# Design review: a minibinder against a YecA family protein

The binder covered a mostly helical surface of a YecA family protein from Xanthomonadaceae, where glutamates and aspartates lay alongside a stretch of nonpolar side chains. The 94-residue minibinder met this surface chiefly through its first two helices and the loop between them.

Target sequence, possibly one domain of the protein: MADPLPDAPTLQAELDQLGLATSPWELQGALIGWIAGGGDADGGWLGKVMADPALPALKDGSAIDRLGRGTQARMEDNDFELALLLPGDDTTLQARSAALFDWCRHFLGAFGLAAGAKPPLSEEGEEALQDLARLATATAEPEGDEDDETALTEIEEFVRVAALLLHGDVAIARRRRQLH

Starting binder sequence: MELLIAMREVRERLVERLREAGLDVEDLDGRAYVLYIRKTMRLAEEALERYPDLDREDPEEVRRKVREALETEEFRRELEEARRELERLARRGR

A model of the two together, with the target as the first chain:
């Protein structure tokens, strides 16, 4: 059994110690985008996705290091169930929706950084990327109607599946380049 | 992923119906676009549920079976209901 991934309070504490004004959901979105785009969860990924080259390399075994390595290993396993790291039921629906849209925005930034301008994606992958971009734009107005609880759950599932598809598309393209 | 393959098949049909009603998916606001993703995904899941023995590793079989489901009267009715709901939401957002 793989070690459990760090929880949001543990990650927040390390982000605070590093002086970053980043939430755990923004962090996970960037991490998963980085991995899906072909990046490695090495000791330097945080500085790359935060565009902060002054950030030190991650300490081996820190919570953020374990999140990165554990997430990458899980994403490389085809049977993996990836759970999005989002605020719990003790927060408002609006806060959870905003976090999901922030997750999408940070995913896209890191994905583009790792994958480059025009990764060769499947038709489904191109549509999924467009959908994520539209969701990321929605974070500017995180107002939802009163019936958005079911909508949030369904969009979370879509985002998870979309991220894994994009990871698979990029992995296939990388294998083809390595064979040539 | 069979879900995203199925969603593409649903999307083609829903986009056409919306266009016939005078709506371009690219012009939907955020709330309407979220509903559009939701309806597309839900219909895709329903189409896949008709074929529990489907070979998920064969994309052409997934596409063929989903196309078959979407041409039934049941799914044509559901596509039209989704189109109407999206049209109502898109008009209220204007």
């Amino acid at each position: 059994m793989a070690d459990p991934l760090p929880d949001a309070p543990t990650l927040q504490a390390e982000l605070d110690q590093l002086g970053l004004a980043t939430s755990p959901w923004e962090l996970q979105g960037a991490l998963i985008g980085w991995i899906a785009g072909g990046g490695d969860a090495d000791g330097g990924w945080l500085g790359k996705v935060m565009a902060d080259p002054a950030l030190p390399a991650l300490k081996d075994g820190s919570a953020i290091d374990r999140l990165g390595r554990g997430t990458q290993a899980r994403m490389e396993d085809n049977d993996f169930e990836l759970a999005l790291l989002l605020p719990g039921d003790d927060t408002t629906l609006q806060a959870r929706s905003a976090a999901l849209f922030d997750w999408c925005r940070h995913f896209l930034g890191a994905f583009g950084l790792a994958a480059g301008a025009k990764p060769p994606l499947s038709e489904e992958g191109e549509e999924a990327l467009q959908d994520l971009a539209r969701l990321a734009t929605a974070t500017a107005e995180p107002e939802g109607d009163e019936d958005d609880e079911t909508a949030l759950t369904e969009i979370e599932e879509f985002v998870r599946v979309a991220a894994l598809l994009l990871h698979g598309d990029v992995a296939i393209a990388r294998r083809r380049r390595q064979l040539h | 992923m069979e879900l995203l393959i199925a969603m593409r098949e649903v999307r083609e049909r829903l986009v056409e119906r919306l266009r016939e009603a005078g709506l371009d998916v690219e012009d939907l606001d955020g709330r309407a676009y979220v509903l559009y993703i939701r309806k597309t995904m839900r219909l895709a899941e329903e189409a896949l549920e008709r074929y529990p023995d489907l070979d998920r590793e064969d994309p052409e079989e997934v596409r063929r079976k989903v196309r078959e489901a979407l041409e039934t009267e049941e799914f044509r009715r559901e596509l039209e209901e989704a189109r109407r709901e999206l049209e109502r939401l898109a008009r209220r957002g204007r």

All structures and outcomes here came from a structure prediction model, so real binding may differ. Each round mutated the parent, meaning the best design up to that point, and was compared with it.

## The acidic edge and the second helix

Round 1 put isoleucine in place of the binder's Arg8 and glutamate in place of its Asp29. Arg8 had lain against the target's Glu123, Glu124 and Glu127, forming salt bridges with Glu123 and Glu127, while Asp29 had only grazed the target's Arg134.

The calculation strongly disfavored the pair, and the starting design remained the parent. The variant could not be placed reliably on the target. Isoleucine offers no charge to a cluster of carboxylates, which made the lost salt bridges a plausible cause, although the two mutations were not separated.

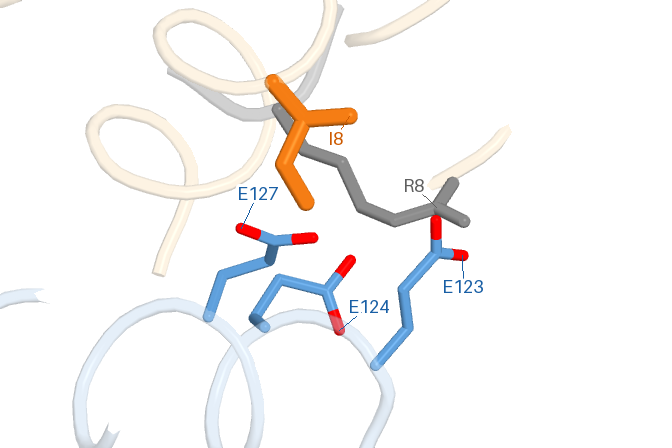
Isoleucine in place of binder Arg8 near target Glu123, Glu124 and Glu127, with the old side chain gray, the new one orange and the target's residues blue. In every panel, a dashed line is a polar contact in that particular model; the discussion ignores those that don't recur across predictions.

In round 2, the binder's second helix received asparagine in place of Arg31 and histidine in place of Arg42. Arg31 had made no consistent contact with the target, and Arg42 had formed a salt bridge with the target's Glu154.

The result was a predicted gain, and both mutations were carried forward. Asn31 rested against the target's loop residue Glu141 and hydrogen-bonded to it, while His42 did the same with Glu154. These shorter polar side chains may have suited the spacing better than long, flexible arginines, but neither could be credited alone.

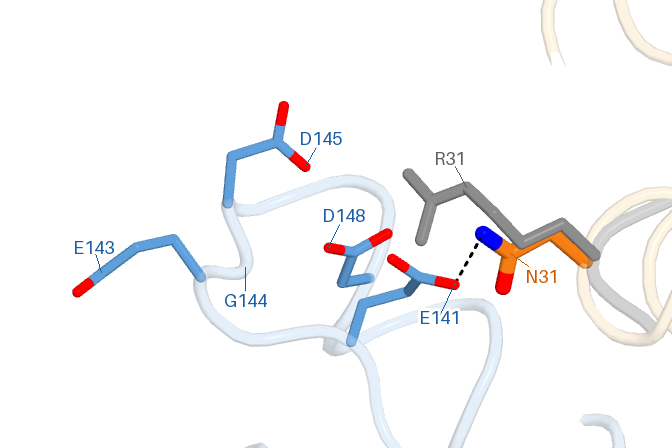
Asparagine in place of binder Arg31, with target Glu141, Glu143, Gly144, Asp145 and Asp148.

Round 3 combined arginine in place of the binder's Asn31 with phenylalanine in place of its Val34. In the parent, Asn31 held the hydrogen bond to the target's Glu141, and Val34 touched the target's Ile155.

This variant scored far below the parent and was dropped. It had no trustworthy bound arrangement to inspect. Since the starting design had accommodated Arg31, suspicion fell more on the phenyl ring, which may have been too large for the space beside Ile155.

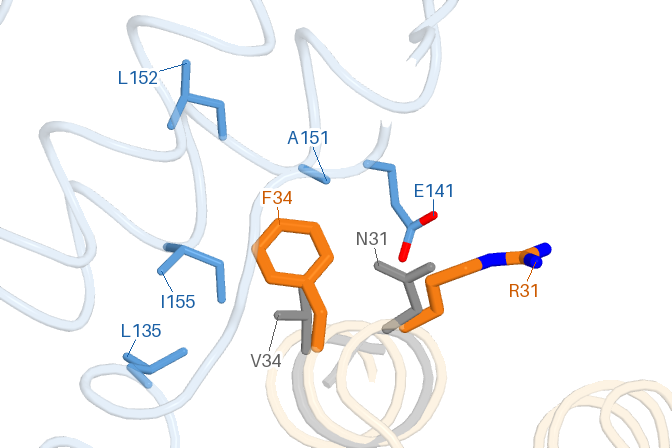
Phenylalanine in place of binder Val34 and arginine in place of Asn31, laid onto the parent's pose, with target Leu135, Glu141, Ala151, Leu152 and Ile155.

## The nonpolar patch under the first helix

Round 4 made a single mutation, methionine in place of the binder's Leu4. The leucine had sat against the target's Phe158, Val161 and Leu165, and also touched Glu124.

Methionine was predicted to stabilize the complex by a large margin, and this design became the parent. Met4 kept the leucine's partners and also reached the target's Ala128 and Ala162. Alanines leave room on a helix surface, and the longer, unbranched side chain probably extended into space that leucine had left empty.

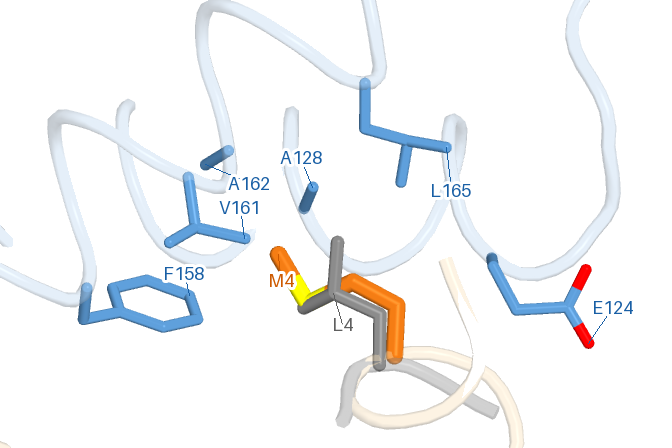
Methionine in place of binder Leu4, among target Glu124, Ala128, Phe158, Val161, Ala162 and Leu165.

Round 5 introduced glutamate in place of the binder's Met4 and phenylalanine in place of its Leu28. Met4 had occupied the patch just described, and Leu28, in the loop, had hydrogen-bonded through its backbone to the target's Arg134.

Together they gave a predicted loss, and neither was kept. Phe28 preserved the backbone bond, but Glu4 no longer touched the target's Ala128, Phe158 or Ala162. The binder's Met1 also lost its hold on the target's Val161, Leu164 and Leu165. A carboxylate among nonpolar groups and next to Glu124 was the likelier problem, though it was not tested alone.

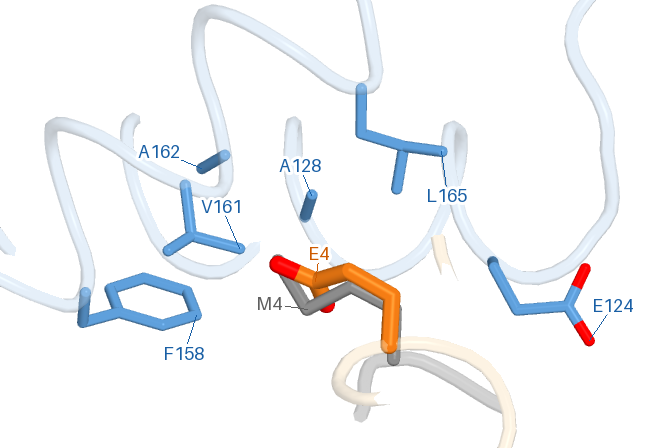
Glutamate in place of binder Met4, with target Glu124, Ala128, Phe158, Val161, Ala162 and Leu165.

Round 6 changed only the binder's Met4, putting arginine in place of the side chain that reached from the target's Glu124 to Phe158 and Ala162.

The variant was far inferior by the score, so methionine stayed. The model found no dependable binding position. Despite the nearby glutamate, the site was mostly nonpolar, and burying a bulky charged group there would probably cost more than a salt bridge could repay.

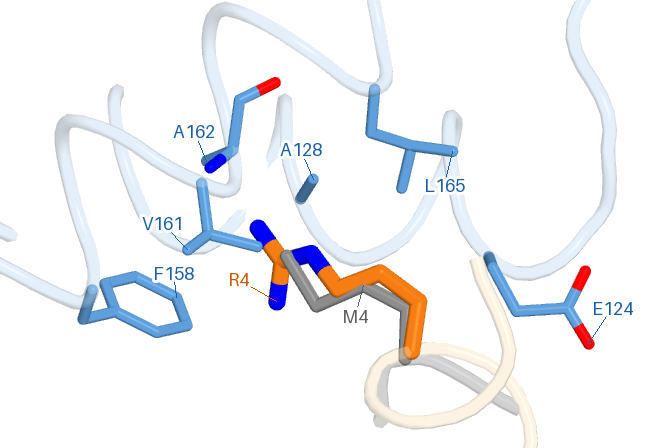
Arginine in place of binder Met4, with target Glu124, Ala128, Phe158, Val161, Ala162 and Leu165.

Round 7 tried phenylalanine in place of the binder's Met4 and tyrosine in place of its Arg8. The methionine had filled the nonpolar patch, and the arginine had paired with the target's Glu123 and Glu127.

The calculation disfavored this combination, leaving the parent unchanged. Phe4 touched the same target residues as methionine. Tyr8 still lay against Glu123 and Glu127, but without salt bridges or the contact with Glu124. An unfavorable approach between the binder's Glu45 and the target's Glu157 also disappeared, without offsetting the loss. The missing charge at position 8 offered one explanation, and a poorer fit of the rigid ring at position 4 remained possible.

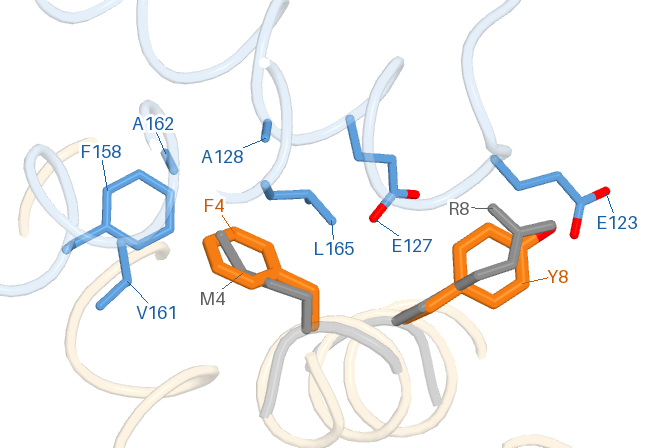
Phenylalanine in place of binder Met4 and tyrosine in place of Arg8, with target Glu123, Glu127, Ala128, Phe158, Val161, Ala162 and Leu165.

## Polar contacts at Glu127, Asp131 and Glu141

In round 8, the binder took asparagine in place of Arg11 and arginine in place of Glu26. Arg11 had formed salt bridges with the target's Glu127 and Asp131, whereas Glu26 had only brushed the target's Arg134.

A large predicted loss followed, and the variant was discarded. Its placement on the target was too uncertain to show new contacts. The mutations removed a positive charge from between acidic residues and added one near an arginine, and either change could have hurt.

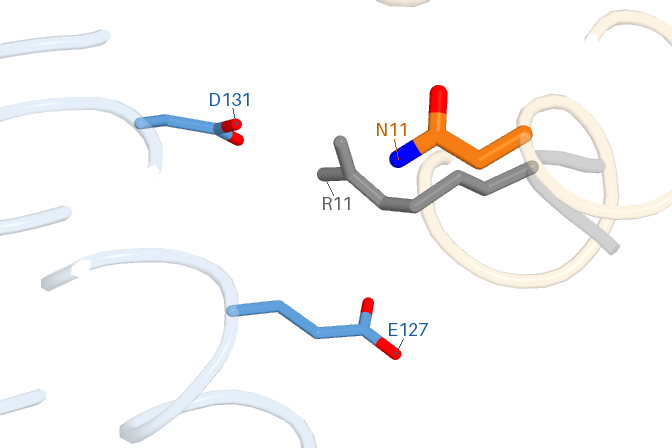
Asparagine in place of binder Arg11, with target Glu127 and Asp131.

Round 9 tested serine in place of the binder's Asn31. In the current parent, that asparagine rested against the target's Glu141, though without the hydrogen bond seen earlier.

Serine scored below asparagine and was not adopted. Ser31 formed a hydrogen bond to Glu141 but no longer packed against it. The smaller side chain may have given up more in surface contact than it recovered through an exposed hydrogen bond, for which water competes.

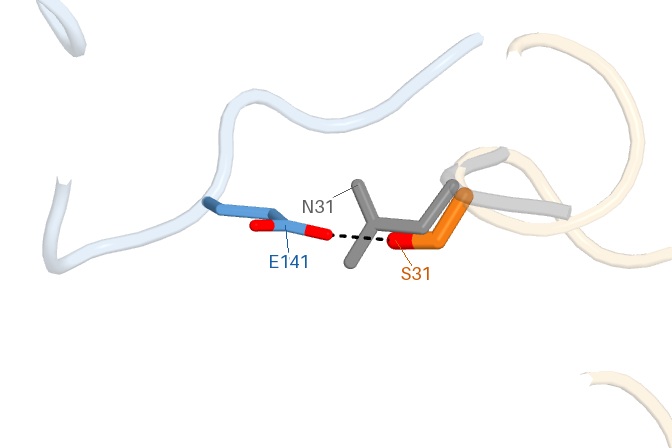
Serine in place of binder Asn31, beside target Glu141.

Round 10 returned to asparagine in place of the binder's Arg11, this time alone, changing the residue that bridged the target's Glu127 and Asp131.

The mutation was predicted to destabilize the complex severely, and the parent was retained. Again no reliable complex emerged, so this mutation was enough to account for round 8. Asparagine is neutral and much shorter than arginine, and it probably could neither span the carboxylates nor balance their charge.

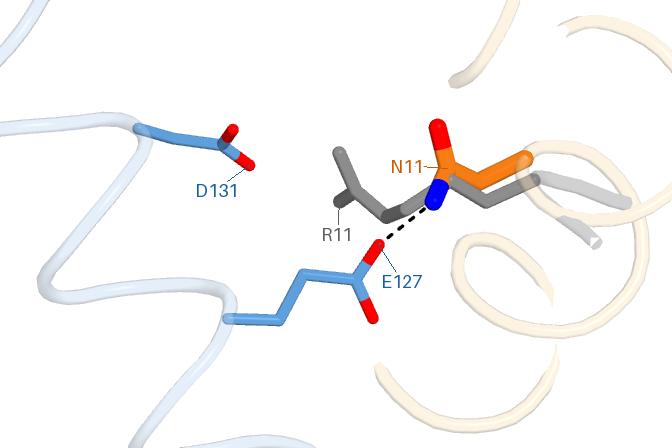
Asparagine as the only mutation, in place of binder Arg11, with target Glu127 and Asp131.

## The middle of the interface, around Ile155 and Phe158

Round 11 paired phenylalanine in place of the binder's Leu28 with isoleucine in place of its Val34. Leu28 had supplied a backbone hydrogen bond to the target's Arg134, and Val34 had touched the target's Ile155.

The calculation favored the pair, and both entered the parent. Phe28 maintained the backbone bond, while Ile34 kept Ile155 and additionally reached the target's Phe101. Isoleucine is one carbon larger than valine and similarly branched, so it plausibly filled a small gap without crowding. The new contact pointed to position 34, but a contribution from Phe28 could not be excluded.

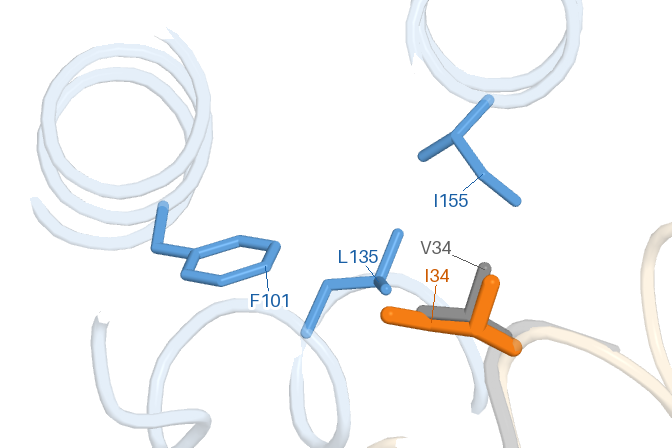
Isoleucine in place of binder Val34, with target Phe101, Leu135 and Ile155.

Round 12 placed arginine in place of the binder's Met7, which had leaned on the ring of the target's Phe158.

The design fell far below the parent by the score and was set aside. The model gave no credible docking. Arginine can stack on aromatic rings, but the binder's Met4, Ile37 and Met41 also gathered around Phe158, probably leaving a charged group with too little access to water.

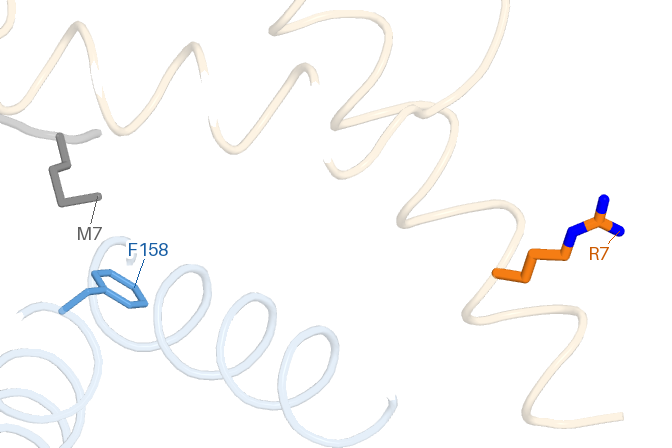
Arginine in place of binder Met7, laid onto the parent's pose, beside target Phe158.

Round 13 brought in tyrosine in place of the binder's Arg11 and leucine in place of its Asn31. These residues had contacted the target's Glu127 and Asp131, and its Glu141, respectively.

The pair produced a large predicted loss and was not carried forward. No bound position could be assigned with confidence. Tyrosine is longer than asparagine but likewise neutral, so the outcome fitted a need for positive charge at position 11. Leucine beside Glu141 may have added to the cost.

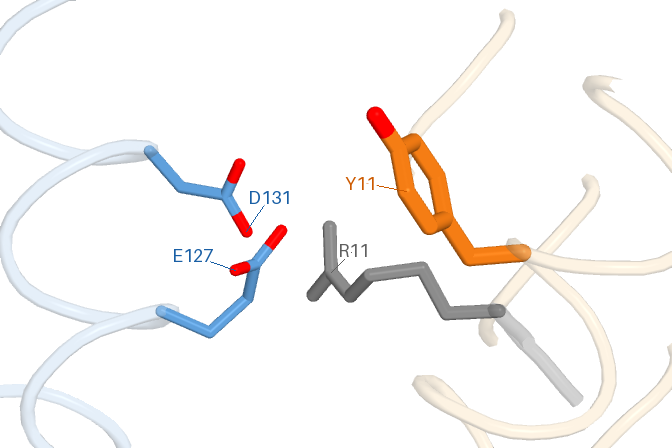
Tyrosine in place of binder Arg11, with target Glu127 and Asp131.

Round 14 used glycine in place of the binder's Tyr33 and glutamate in place of its Ile34. Tyr33 had hydrogen-bonded to the target's Asp131 and lain against Asp131 and Arg134, while Ile34 had contacted the target's Phe101 and Ile155.

This variant was heavily disfavored by the calculation, and the parent stood. Its binding geometry was unresolved, but either mutation had a plausible cost. Glycine removed the ring and hydroxyl and tends to weaken helices, and glutamate brought a charge into a nonpolar site.

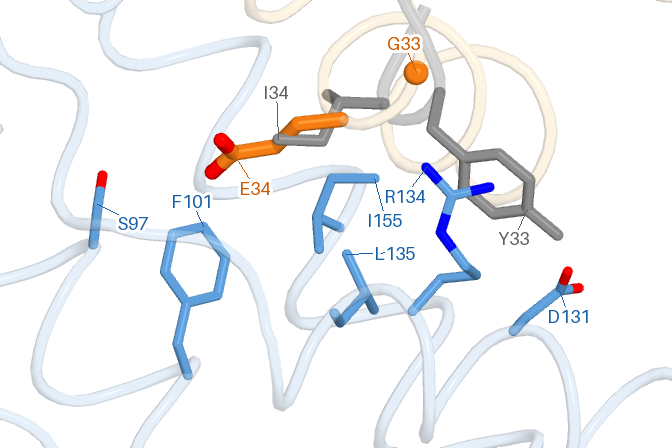
Glutamate in place of binder Ile34 and glycine in place of Tyr33, laid onto the parent's pose, with target Ser97, Phe101, Asp131, Arg134, Leu135 and Ile155.

Round 15 examined tyrosine in place of the binder's Ile37, which had nestled among the target's Asp131, Leu135, Ile155 and Phe158.

Tyrosine was predicted to destabilize the complex greatly, and isoleucine was kept. The variant yielded no convincing complex. With target residues already close around the isoleucine, a long, rigid ring with a polar tip probably had no room.

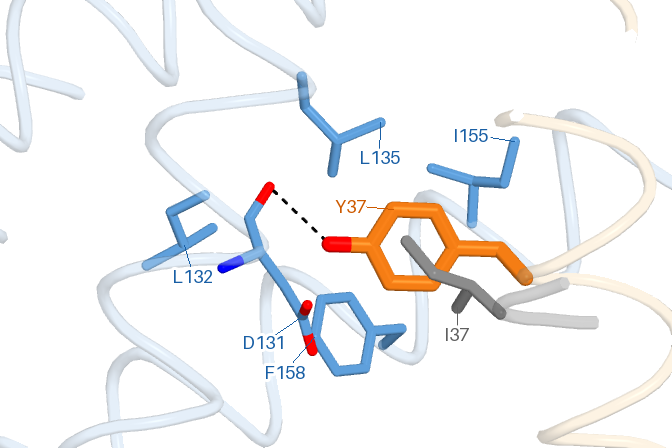
Tyrosine in place of binder Ile37, with target Asp131, Leu132, Leu135, Ile155 and Phe158.

## The resulting design

The best design overall came from round 11. It differed from the start at Met4, Phe28, Asn31, Ile34 and His42, scored far above it, and had a confidently predicted interface.

Final binder sequence: MELMIAMREVRERLVERLREAGLDVEDFDGNAYILYIRKTMHLAEEALERYPDLDREDPEEVRRKVREALETEEFRRELEEARRELERLARRGR

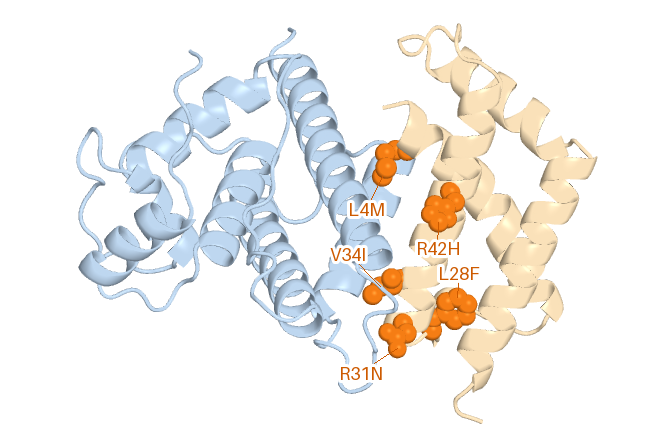
The whole final complex, with the target pale blue, the binder pale orange and the side chains that differ from the start as orange spheres.

## What the predictions favored on this target

The predictions favored closely fitted nonpolar side chains over the target's Phe101, Leu135, Ile155, Phe158, Val161 and Leu165. Methionine at binder position 4, reaching the target's Ala128 and Ala162, gave the clearest single gain. Methionine at 7 and isoleucine at 37 were worth keeping, and isoleucine at 34 belonged to a favored pair.

Along the acidic edge, the predictions favored arginine at binder position 11 for the target's Glu127 and Asp131. Less directly, they supported arginine at 8 for Glu123 and Glu127, and tyrosine at 33 for Asp131 and Arg134. Asparagine at 31 and histidine at 42 jointly suited the target's Glu141 and Glu154, so not every carboxylate called for arginine.

The changes to avoid, by these calculations, were charged side chains at binder positions 4, 7 and probably 34, large rings at 37 and probably 34, and neutral replacements for Arg11 or, less certainly, Arg8.